A phenylalanine projects from a helix at the heart of this site on the Thoeris anti-defense 2-like domain-containing protein, with nonpolar neighbours close by and charged residues beyond them. The binder is a nanobody, and each step makes two substitutions in the working design, the best so far. All structures and binding effects are computed estimates that await experimental confirmation. Numbering is sequential along each chain and follows no antibody scheme.

Target sequence: MNIQEATKLAVEKGLCITRTGDELYKFMRIKPTDTPDCCIVFPSPEYERIAGKKISPGKRWNPKAEDLLADDWIVIGLET

Starting nanobody: QVQLQESGGGLVQAGGSLRLSCAASGSLSDLDPVGWYRQAPGKQREFVAISFVTLLEYAGSVKGRFTISRDNAKNTVYLQMNSLEPEDTAVYYCNVLRDFERYWGQGTQVTVSA

Structure prediction before any mutation:
């Protein structure tokens, strides 16, 4: 789905989004918020497992234009 | 903030080899995922290789021919490219993920002639 569709669903369900077509996105889970922290980037469980430690979330996610145009967005935890 | 500069591209005949380098302006650590991507004319940028701690992954089209490595003491990432094919012709970009920011270099041109 595109970022607009994924963000709408993630906000409604309180979930994170990520991309499936970019290898770096397996390390990032993005929570869209309307707070001053904007979109918050959480480390994925895989990122912390490989790093061997906890990683603090990042505030105010900085998308590139390619992220805004991508169609490979998914909502994490939407399916069972 | 990380600045990246690729080098080592050029013109090579099919079957040849090249070694790309990516110099970083700041200290690199094994905890910073580093990778190589490439973009051929008229195509989208595609994944080539990634290195992160013990993780090494390659695109299927380059597996067995390309090797990513890093020298954190020199703040440099490498891509050894062997058995080059004309289909490997592209601009090659290195990247680093740090503090959830993706940093890209300007790219280096690799051209493989038949």
């Amino acid at each position: 789905m595109n970022i607009q569709e994924a963000t709408k669903l993630a906000v409604e369900k309180g979930l994170c989004i990520t991309r499936t077509g970019d290898e770096l996105y397996k390390f990032m889970r993005i929570k869209p918020t309307d707070t001053p922290d904007c979109c918050i980037v959480f480390p994925s469980p895989e990122y912390e497992r490989i790093a061997g430690k906890k990683i603090s979330p990042g505030k105010r996610w900085n998308p590139k234009a390619e992220d805004l145009l991508a169609d490979d967005w998914i909502v994490i935890g939407l399916e069972t | 903030q990380v600045q990246l500069q690729e080098s080592g591209g050029g013109l090579v005949q099919a079957g040849g080899s090249l070694r790309l380098s990516c110099a970083a302006s700041g200290s690199l650590s094994d905890l910073d995922p580093v990778g190589w991507y490439r973009q051929a004319p008229g195509k989208q940028r595609e994944f080539v290789a990634i290195s992160f701690v013990t993780l090494l992954e390659y695109a299927g089209s380059v597996k067995g021919r390309f090797t990513i490595s890093r020298d954190n003491a020199k703040n440099t990432v490498y891509l050894q490219m062997n058995s080059l094919e004309p289909e490997d012709t592209a601009v090659y970009y290195c990247n680093v993920l740090r503090d959830f920011e993706r940093y890209w270099g300007q790219g280096t041109q690799v051209t493989v002639s038949a």

## Step 1: L97M and E101D

In the binder's CDR3, L97 contacts target L24, F27 and M28, and E101 hydrogen-bonds to target N62. The pair is predicted to be affinity-neutral and is not kept. M97 trades target L24 for Y47, while D101 retains the hydrogen bond, suggesting that similar chemistry suffices.

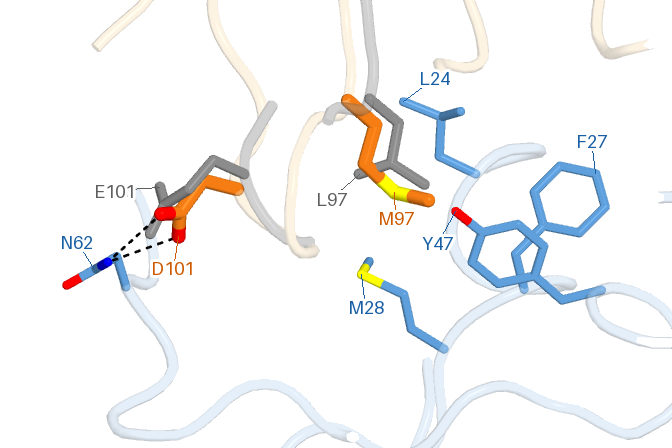
L97M and E101D, with old side chains in gray, new ones in orange, and target L24, F27, M28, Y47 and N62 in blue. These views use one predicted model apiece and draw its polar contacts as dashes; a bond that most other predictions lack is treated as absent in the text.

## Step 2: F52H and L97N

Binder F52, in CDR2, lies against target F27, Y47, I50 and A51, and L97 covers the adjoining nonpolar patch. The variant is expected to hold the target far more loosely than the working design and is discarded. No reliable pose emerges, but two polar replacements probably suit this hydrophobic surface poorly.

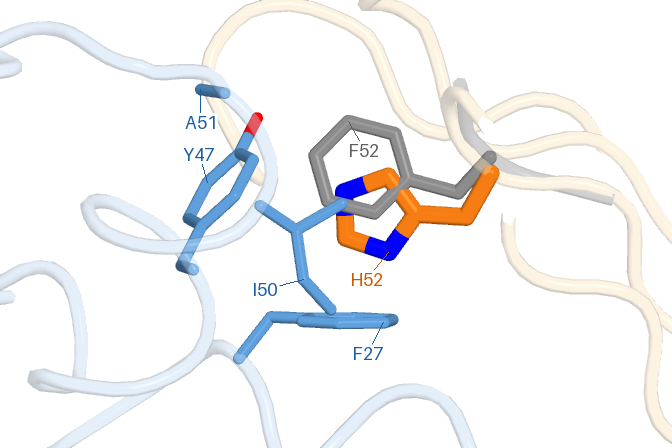
F52H laid onto the earlier design's pose, beside target F27, Y47, I50 and A51.

## Step 3: L97P and R102N

Binder L97 and R102 share contact with target L24, and R102, also in CDR3, forms salt bridges with target D22, E66 and D67. The substitutions sharply reduce predicted binding and are dropped. Their contacts are uncertain, although proline may distort the base of the loop and asparagine cannot form salt bridges.

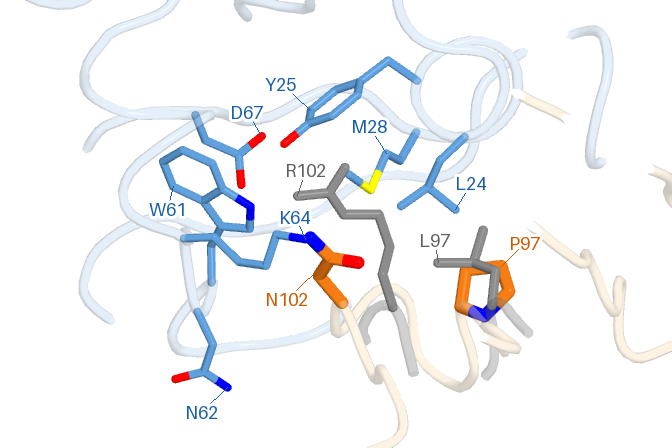
L97P and R102N near target L24, Y25, M28, K64 and D67.

## Step 4: F52I and V53F

Binder F52 spans target F27, Y47, I50 and A51, while its neighbour V53 touches target I50. The modelled interaction is weakened, so the working design stands. The variant cannot be placed with confidence; possibly a ring at position 53 cannot replace the one lost at 52.

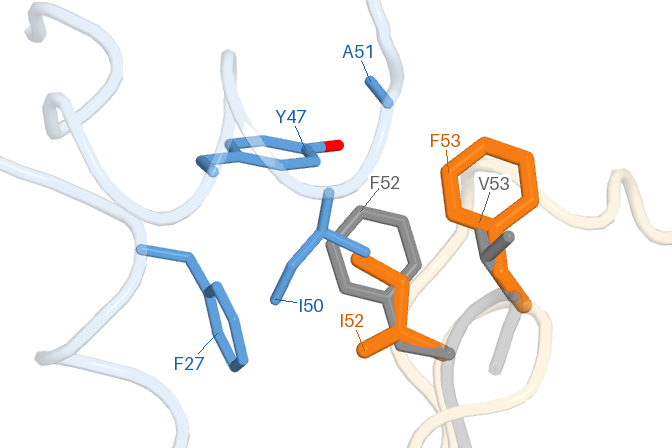
F52I and V53F beside target F27, Y47, I50 and A51.

## Step 5: I50Y and L97M

The binder's I50, in CDR2, touches target F27, as does binder L97. The computed comparison rates the variant equivalent to the working design, which is retained. Y50 reaches target E23, L24, K26 and F27 and hydrogen-bonds to K26. Losses may offset this gain: M97 touches only target M28 and Y47, and binder P33 loses its aromatic partners.

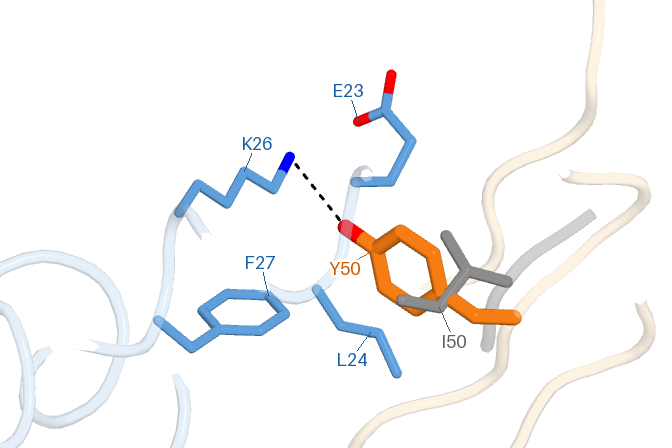
I50Y with target E23, L24, K26 and F27.

## Step 6: F52Y and E57Y

Binder F52 rests on the patch around target F27, and E57, also in CDR2, pairs with target K26 while lying near the like-charged E23. If tested, the variant is expected to fall behind the working design, and it is set aside. Without a dependable pose, the added hydroxyl at 52 and the bulky ring at 57 both remain possible causes.

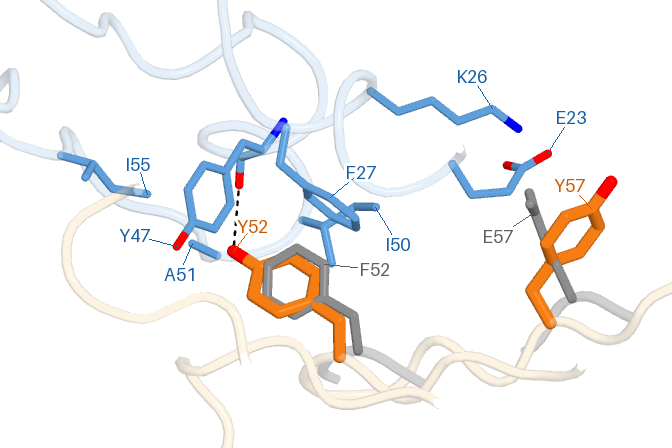
F52Y and E57Y among target E23, K26, F27, Y47 and I50.

## Step 7: E57W and R102H

Both binder residues make salt bridges, E57 with target K26 and R102 with target D22, E66 and D67. The change is predicted to be affinity-reducing and is not adopted. Its geometry is unresolved, so contacts cannot explain the result, though rigid rings may fit poorly where flexible chains sat.

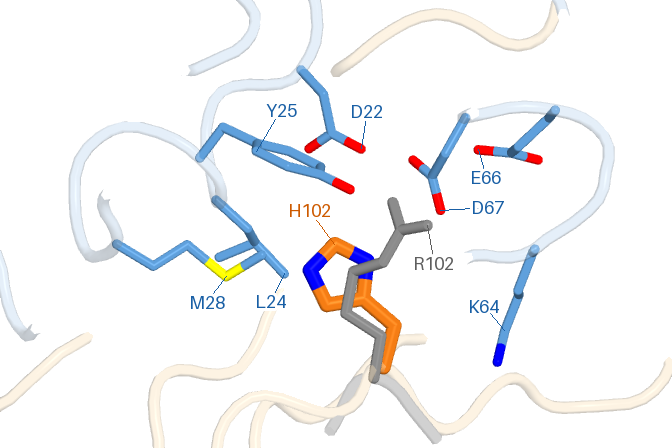
R102H near target D22, L24, Y25, E66 and D67.

## Step 8: I50V and E101D

Binder I50 meets target F27, and E101 hydrogen-bonds to target N62. The variant is modelled to hold on about as tightly as the working design, which stays. V50 only grazes F27, and D101 switches to a salt bridge with target K59. Either the original contacts matter little or the changes cancel.

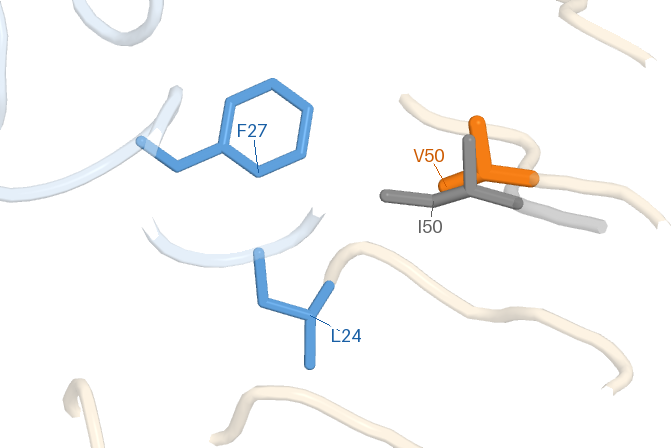
I50V beside target L24 and F27.

## Step 9: V53L and L97E

Binder V53 touches target I50, and L97 sits against target L24, F27 and M28. These substitutions greatly reduce predicted binding and are rejected. No trustworthy pose is available, but the cost of burying a charge at 97 is a plausible cause. Pairs placing asparagine, proline or glutamate there all fare much worse than those with methionine.

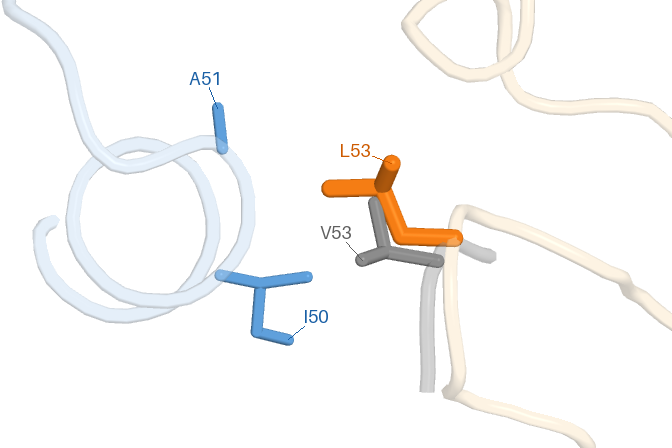
V53L beside target I50 and A51.

## Step 10: P33I and R102Q

Binder P33, in CDR1, contacts target F27 and Y47, while R102 touches target L24 and Y25 and bridges to the acidic cluster, near target R19. The predicted interaction is strengthened, and the variant becomes the working design.

I33 keeps both aromatic partners, and Q102 retains L24 while exchanging the salt bridges for a hydrogen bond to target K64. Isoleucine may fit the rings better, or glutamine may relieve repulsion from R19. Exposed salt bridges often contribute little, because water competes for the charges.

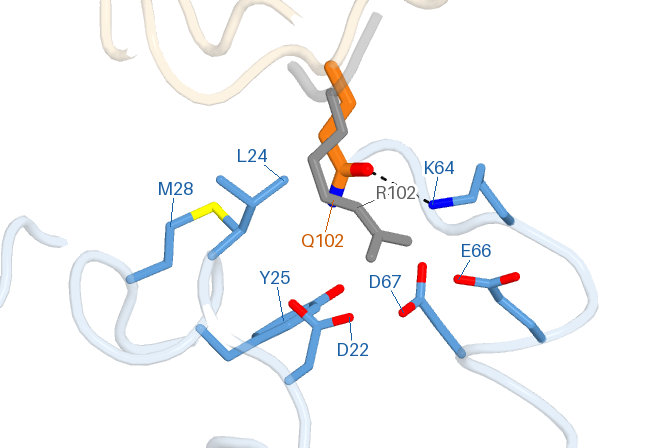
R102Q with target D22, L24, Y25, K64, E66 and D67.

## Step 11: L55I and F100L

Binder L55, in CDR2, touches target F27 and I50. Binder F100, in CDR3, occupies a pocket lined by target M28, V41, F42, P43, Y47, I55, P57 and G58. The calculation places the variant below the working design, and it is dropped. The binder's I55 loses target F27, and L100 loses target M28 and G58, so thinner packing overall may be responsible.

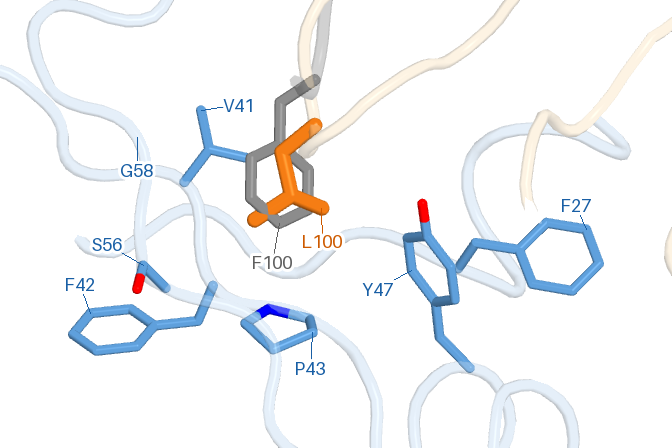
F100L among target V41, F42, P43, Y47 and G58.

## Step 12: V53I and F100L

Binder V53 contacts target I50, and F100 fills the pocket around target P43. In a test, the variant is expected to come out level with the working design, which is unchanged. L100 again reaches less of the pocket, while I53 adds target A51. Since step 11 shares F100L, either V53I compensates for it or L55I carries a cost.

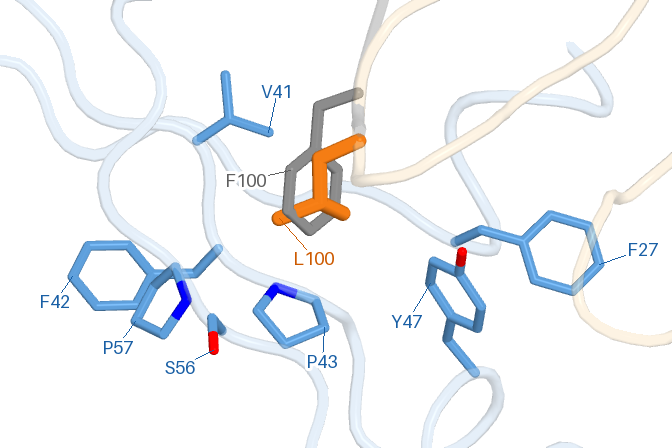
F100L with target V41, F42, P43, Y47 and P57.

## Step 13: E57M and Q102R

Binder E57 pairs with target K26 but lies near target E23 and E46, and Q102 hydrogen-bonds to target K64. The pair is computed to be affinity-neutral and is not carried forward. M57 rests against K26, and R102 regains salt bridges to target E66 and D67 along with its proximity to R19. Electrostatic gains and losses may balance.

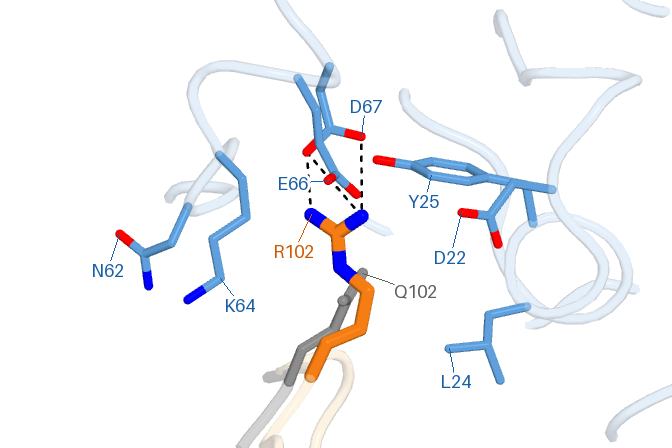
Q102R near target L24, Y25, K64, E66 and D67.

## Step 14: L97M and Q102Y

Binder L97 now touches target L24 and M28, and Q102 engages target L24 and K64. The variant is predicted to grip more loosely than the working design and is discarded. M97 keeps only M28, and Y102 keeps only L24. Because methionine is tolerated in steps 1 and 5, tyrosine is the likelier cause, perhaps by giving up a polar contact without supplying another.

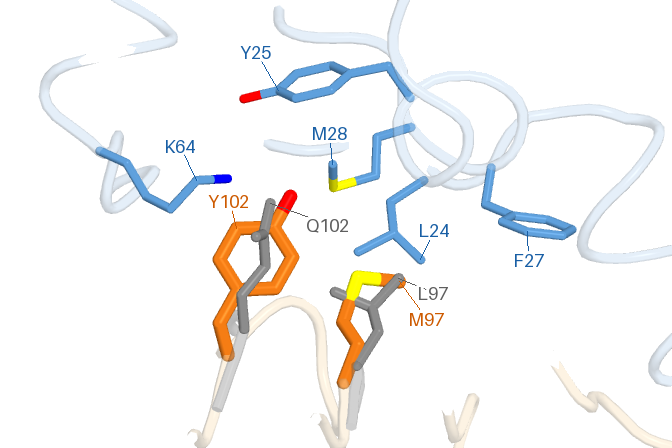
L97M and Q102Y with target L24, Y25, F27, M28 and K64.

## Step 15: L31D and V53Y

Binder L31, in CDR1, lies against target K53, and binder V53 against target I50. The substitutions boost predicted binding, and both enter the working design. D31 forms a salt bridge with the lysine, Y53 rests on target A51, and binder I50 regains target F27. Charge pairing and a broader side chain against the helix could each help, but their contributions are not separated.

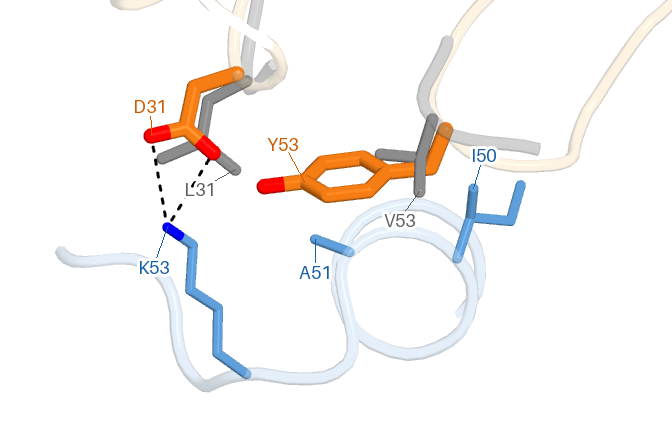
L31D and V53Y beside target I50, A51 and K53.

## Step 16: L55H and F100W

Binder L55 contacts target F27 and I50, and F100 sits in the pocket formed around target V41, F42 and P43. The computed interaction weakens, and neither substitution is kept. H55 retains only target I50. W100 adds a hydrogen bond to the backbone of target S56, but binder F52 loses target A51 and Q102 loses its bond to target K64. The larger ring may shift the binder.

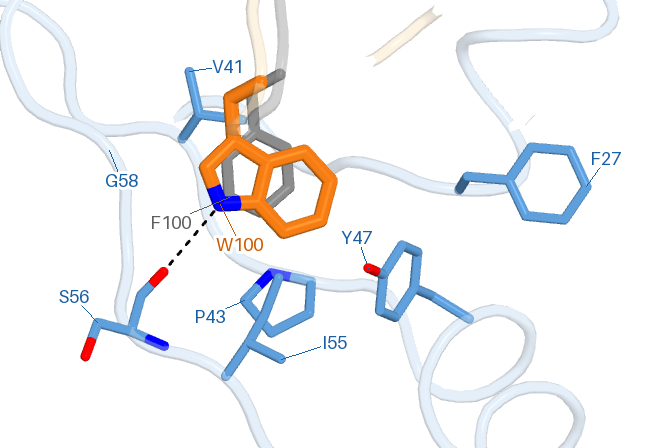
F100W among target V41, P43, Y47, I55, S56 and G58.

## Step 17: F52V and E57V

Binder F52 covers target F27, Y47, I50 and A51, and E57 bridges to target K26. Relative to the working design, the prediction is worse, and the variant is set aside. V52 reaches only F27, and V57 merely brushes target E23. Lost packing at 52 is the probable cause, consistent with every earlier pair that replaces this phenylalanine.

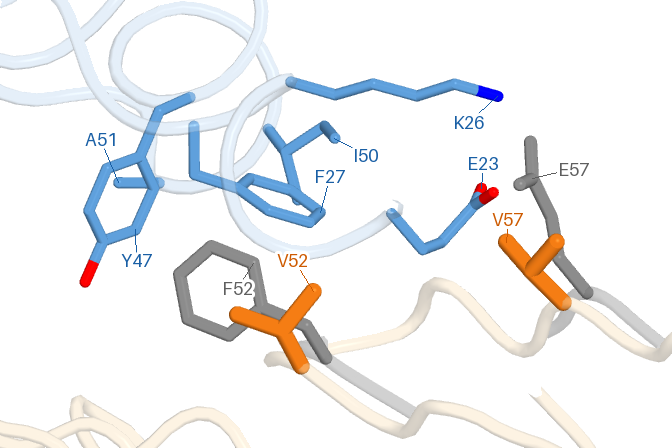
F52V and E57V with target E23, K26, F27, Y47, I50 and A51.

## Step 18: F100W and Q102R

Binder F100 fills its hydrophobic pocket, and Q102 contacts target L24 and K64. If tested, the variant is expected to trail the working design by a wide margin, and it is rejected. R102 recovers salt bridges to target D22, E66 and D67, but W100 lacks contact with target F42, I55 and G58. Binder F52 again loses target A51, suggesting that tryptophan is too large to seat well.

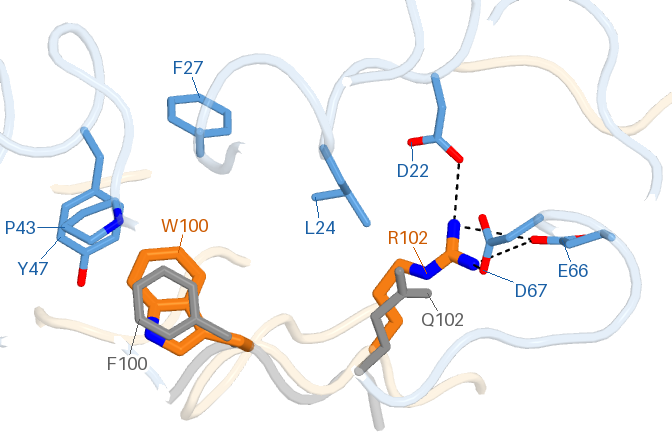
F100W and Q102R with target D22, L24, P43, Y47, E66 and D67.

## Step 19: L55H and E57V

Binder L55 touches target F27 and I50, and E57 pairs with target K26 close to the acidic E23 and E46. The change is predicted to be affinity-enhancing and gives the new working design. H55 keeps only target I50, and V57 makes no lasting contact, so added packing does not explain the gain.

Removing a negative charge near two target glutamates may help, although the other pairs that remove it bring no improvement. Each substitution also appears in an unfavorable pair, which points to F100W and F52V as the liabilities in steps 16 and 17.

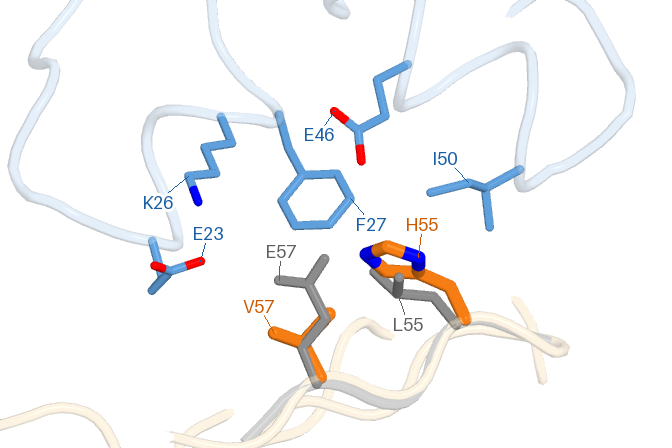
L55H and E57V near target E23, K26, F27, E46 and I50.

## The resulting design

The best design overall comes from step 19 and carries L31D, P33I, V53Y, L55H, E57V and R102Q. Its predicted binding is far better than that of the starting nanobody, and its interface is modelled with moderate confidence.

Final sequence: QVQLQESGGGLVQAGGSLRLSCAASGSLSDDDIVGWYRQAPGKQREFVAISFYTHLVYAGSVKGRFTISRDNAKNTVYLQMNSLEPEDTAVYYCNVLRDFEQYWGQGTQVTVSA

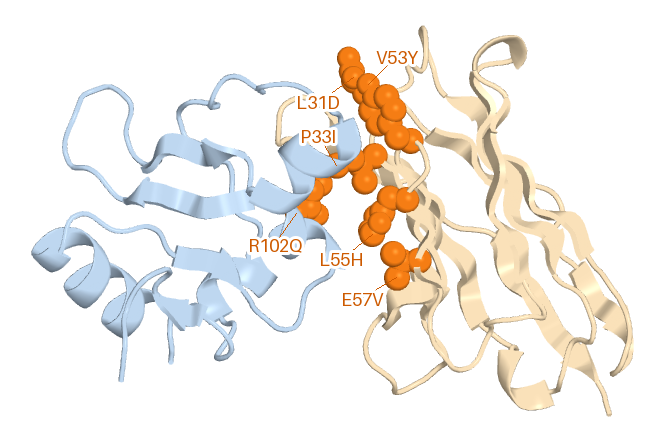
The final complex, with the target in pale blue, the binder in pale orange and side chains that differ from the start as orange spheres.

## What the target wants from a binder

The predictions favor a hydrophobic core built on three binder positions: phenylalanine at 52 against target F27, Y47, I50 and A51, phenylalanine at 100 in the pocket around target V41, F42 and P43, and leucine at 97 beside target L24. Methionine at 97 and leucine at 100 are tolerated only in some pairs.

Around this core, the favored binder residues arrive in pairs, so their credit is shared. Isoleucine at 33, on the target's aromatic rings, comes with neutral, polar glutamine at 102. Aspartate at 31, opposite target K53, comes with tyrosine at 53. Histidine at 55 comes with a small, uncharged valine at 57.

The predictions disfavor pairs that replace binder F52, put a polar residue, a charge or proline at 97, enlarge 100 to tryptophan, or place a ring at 102. Extra salt bridges and hydrogen bonds appear to be worth little when they come at the expense of the hydrophobic fit.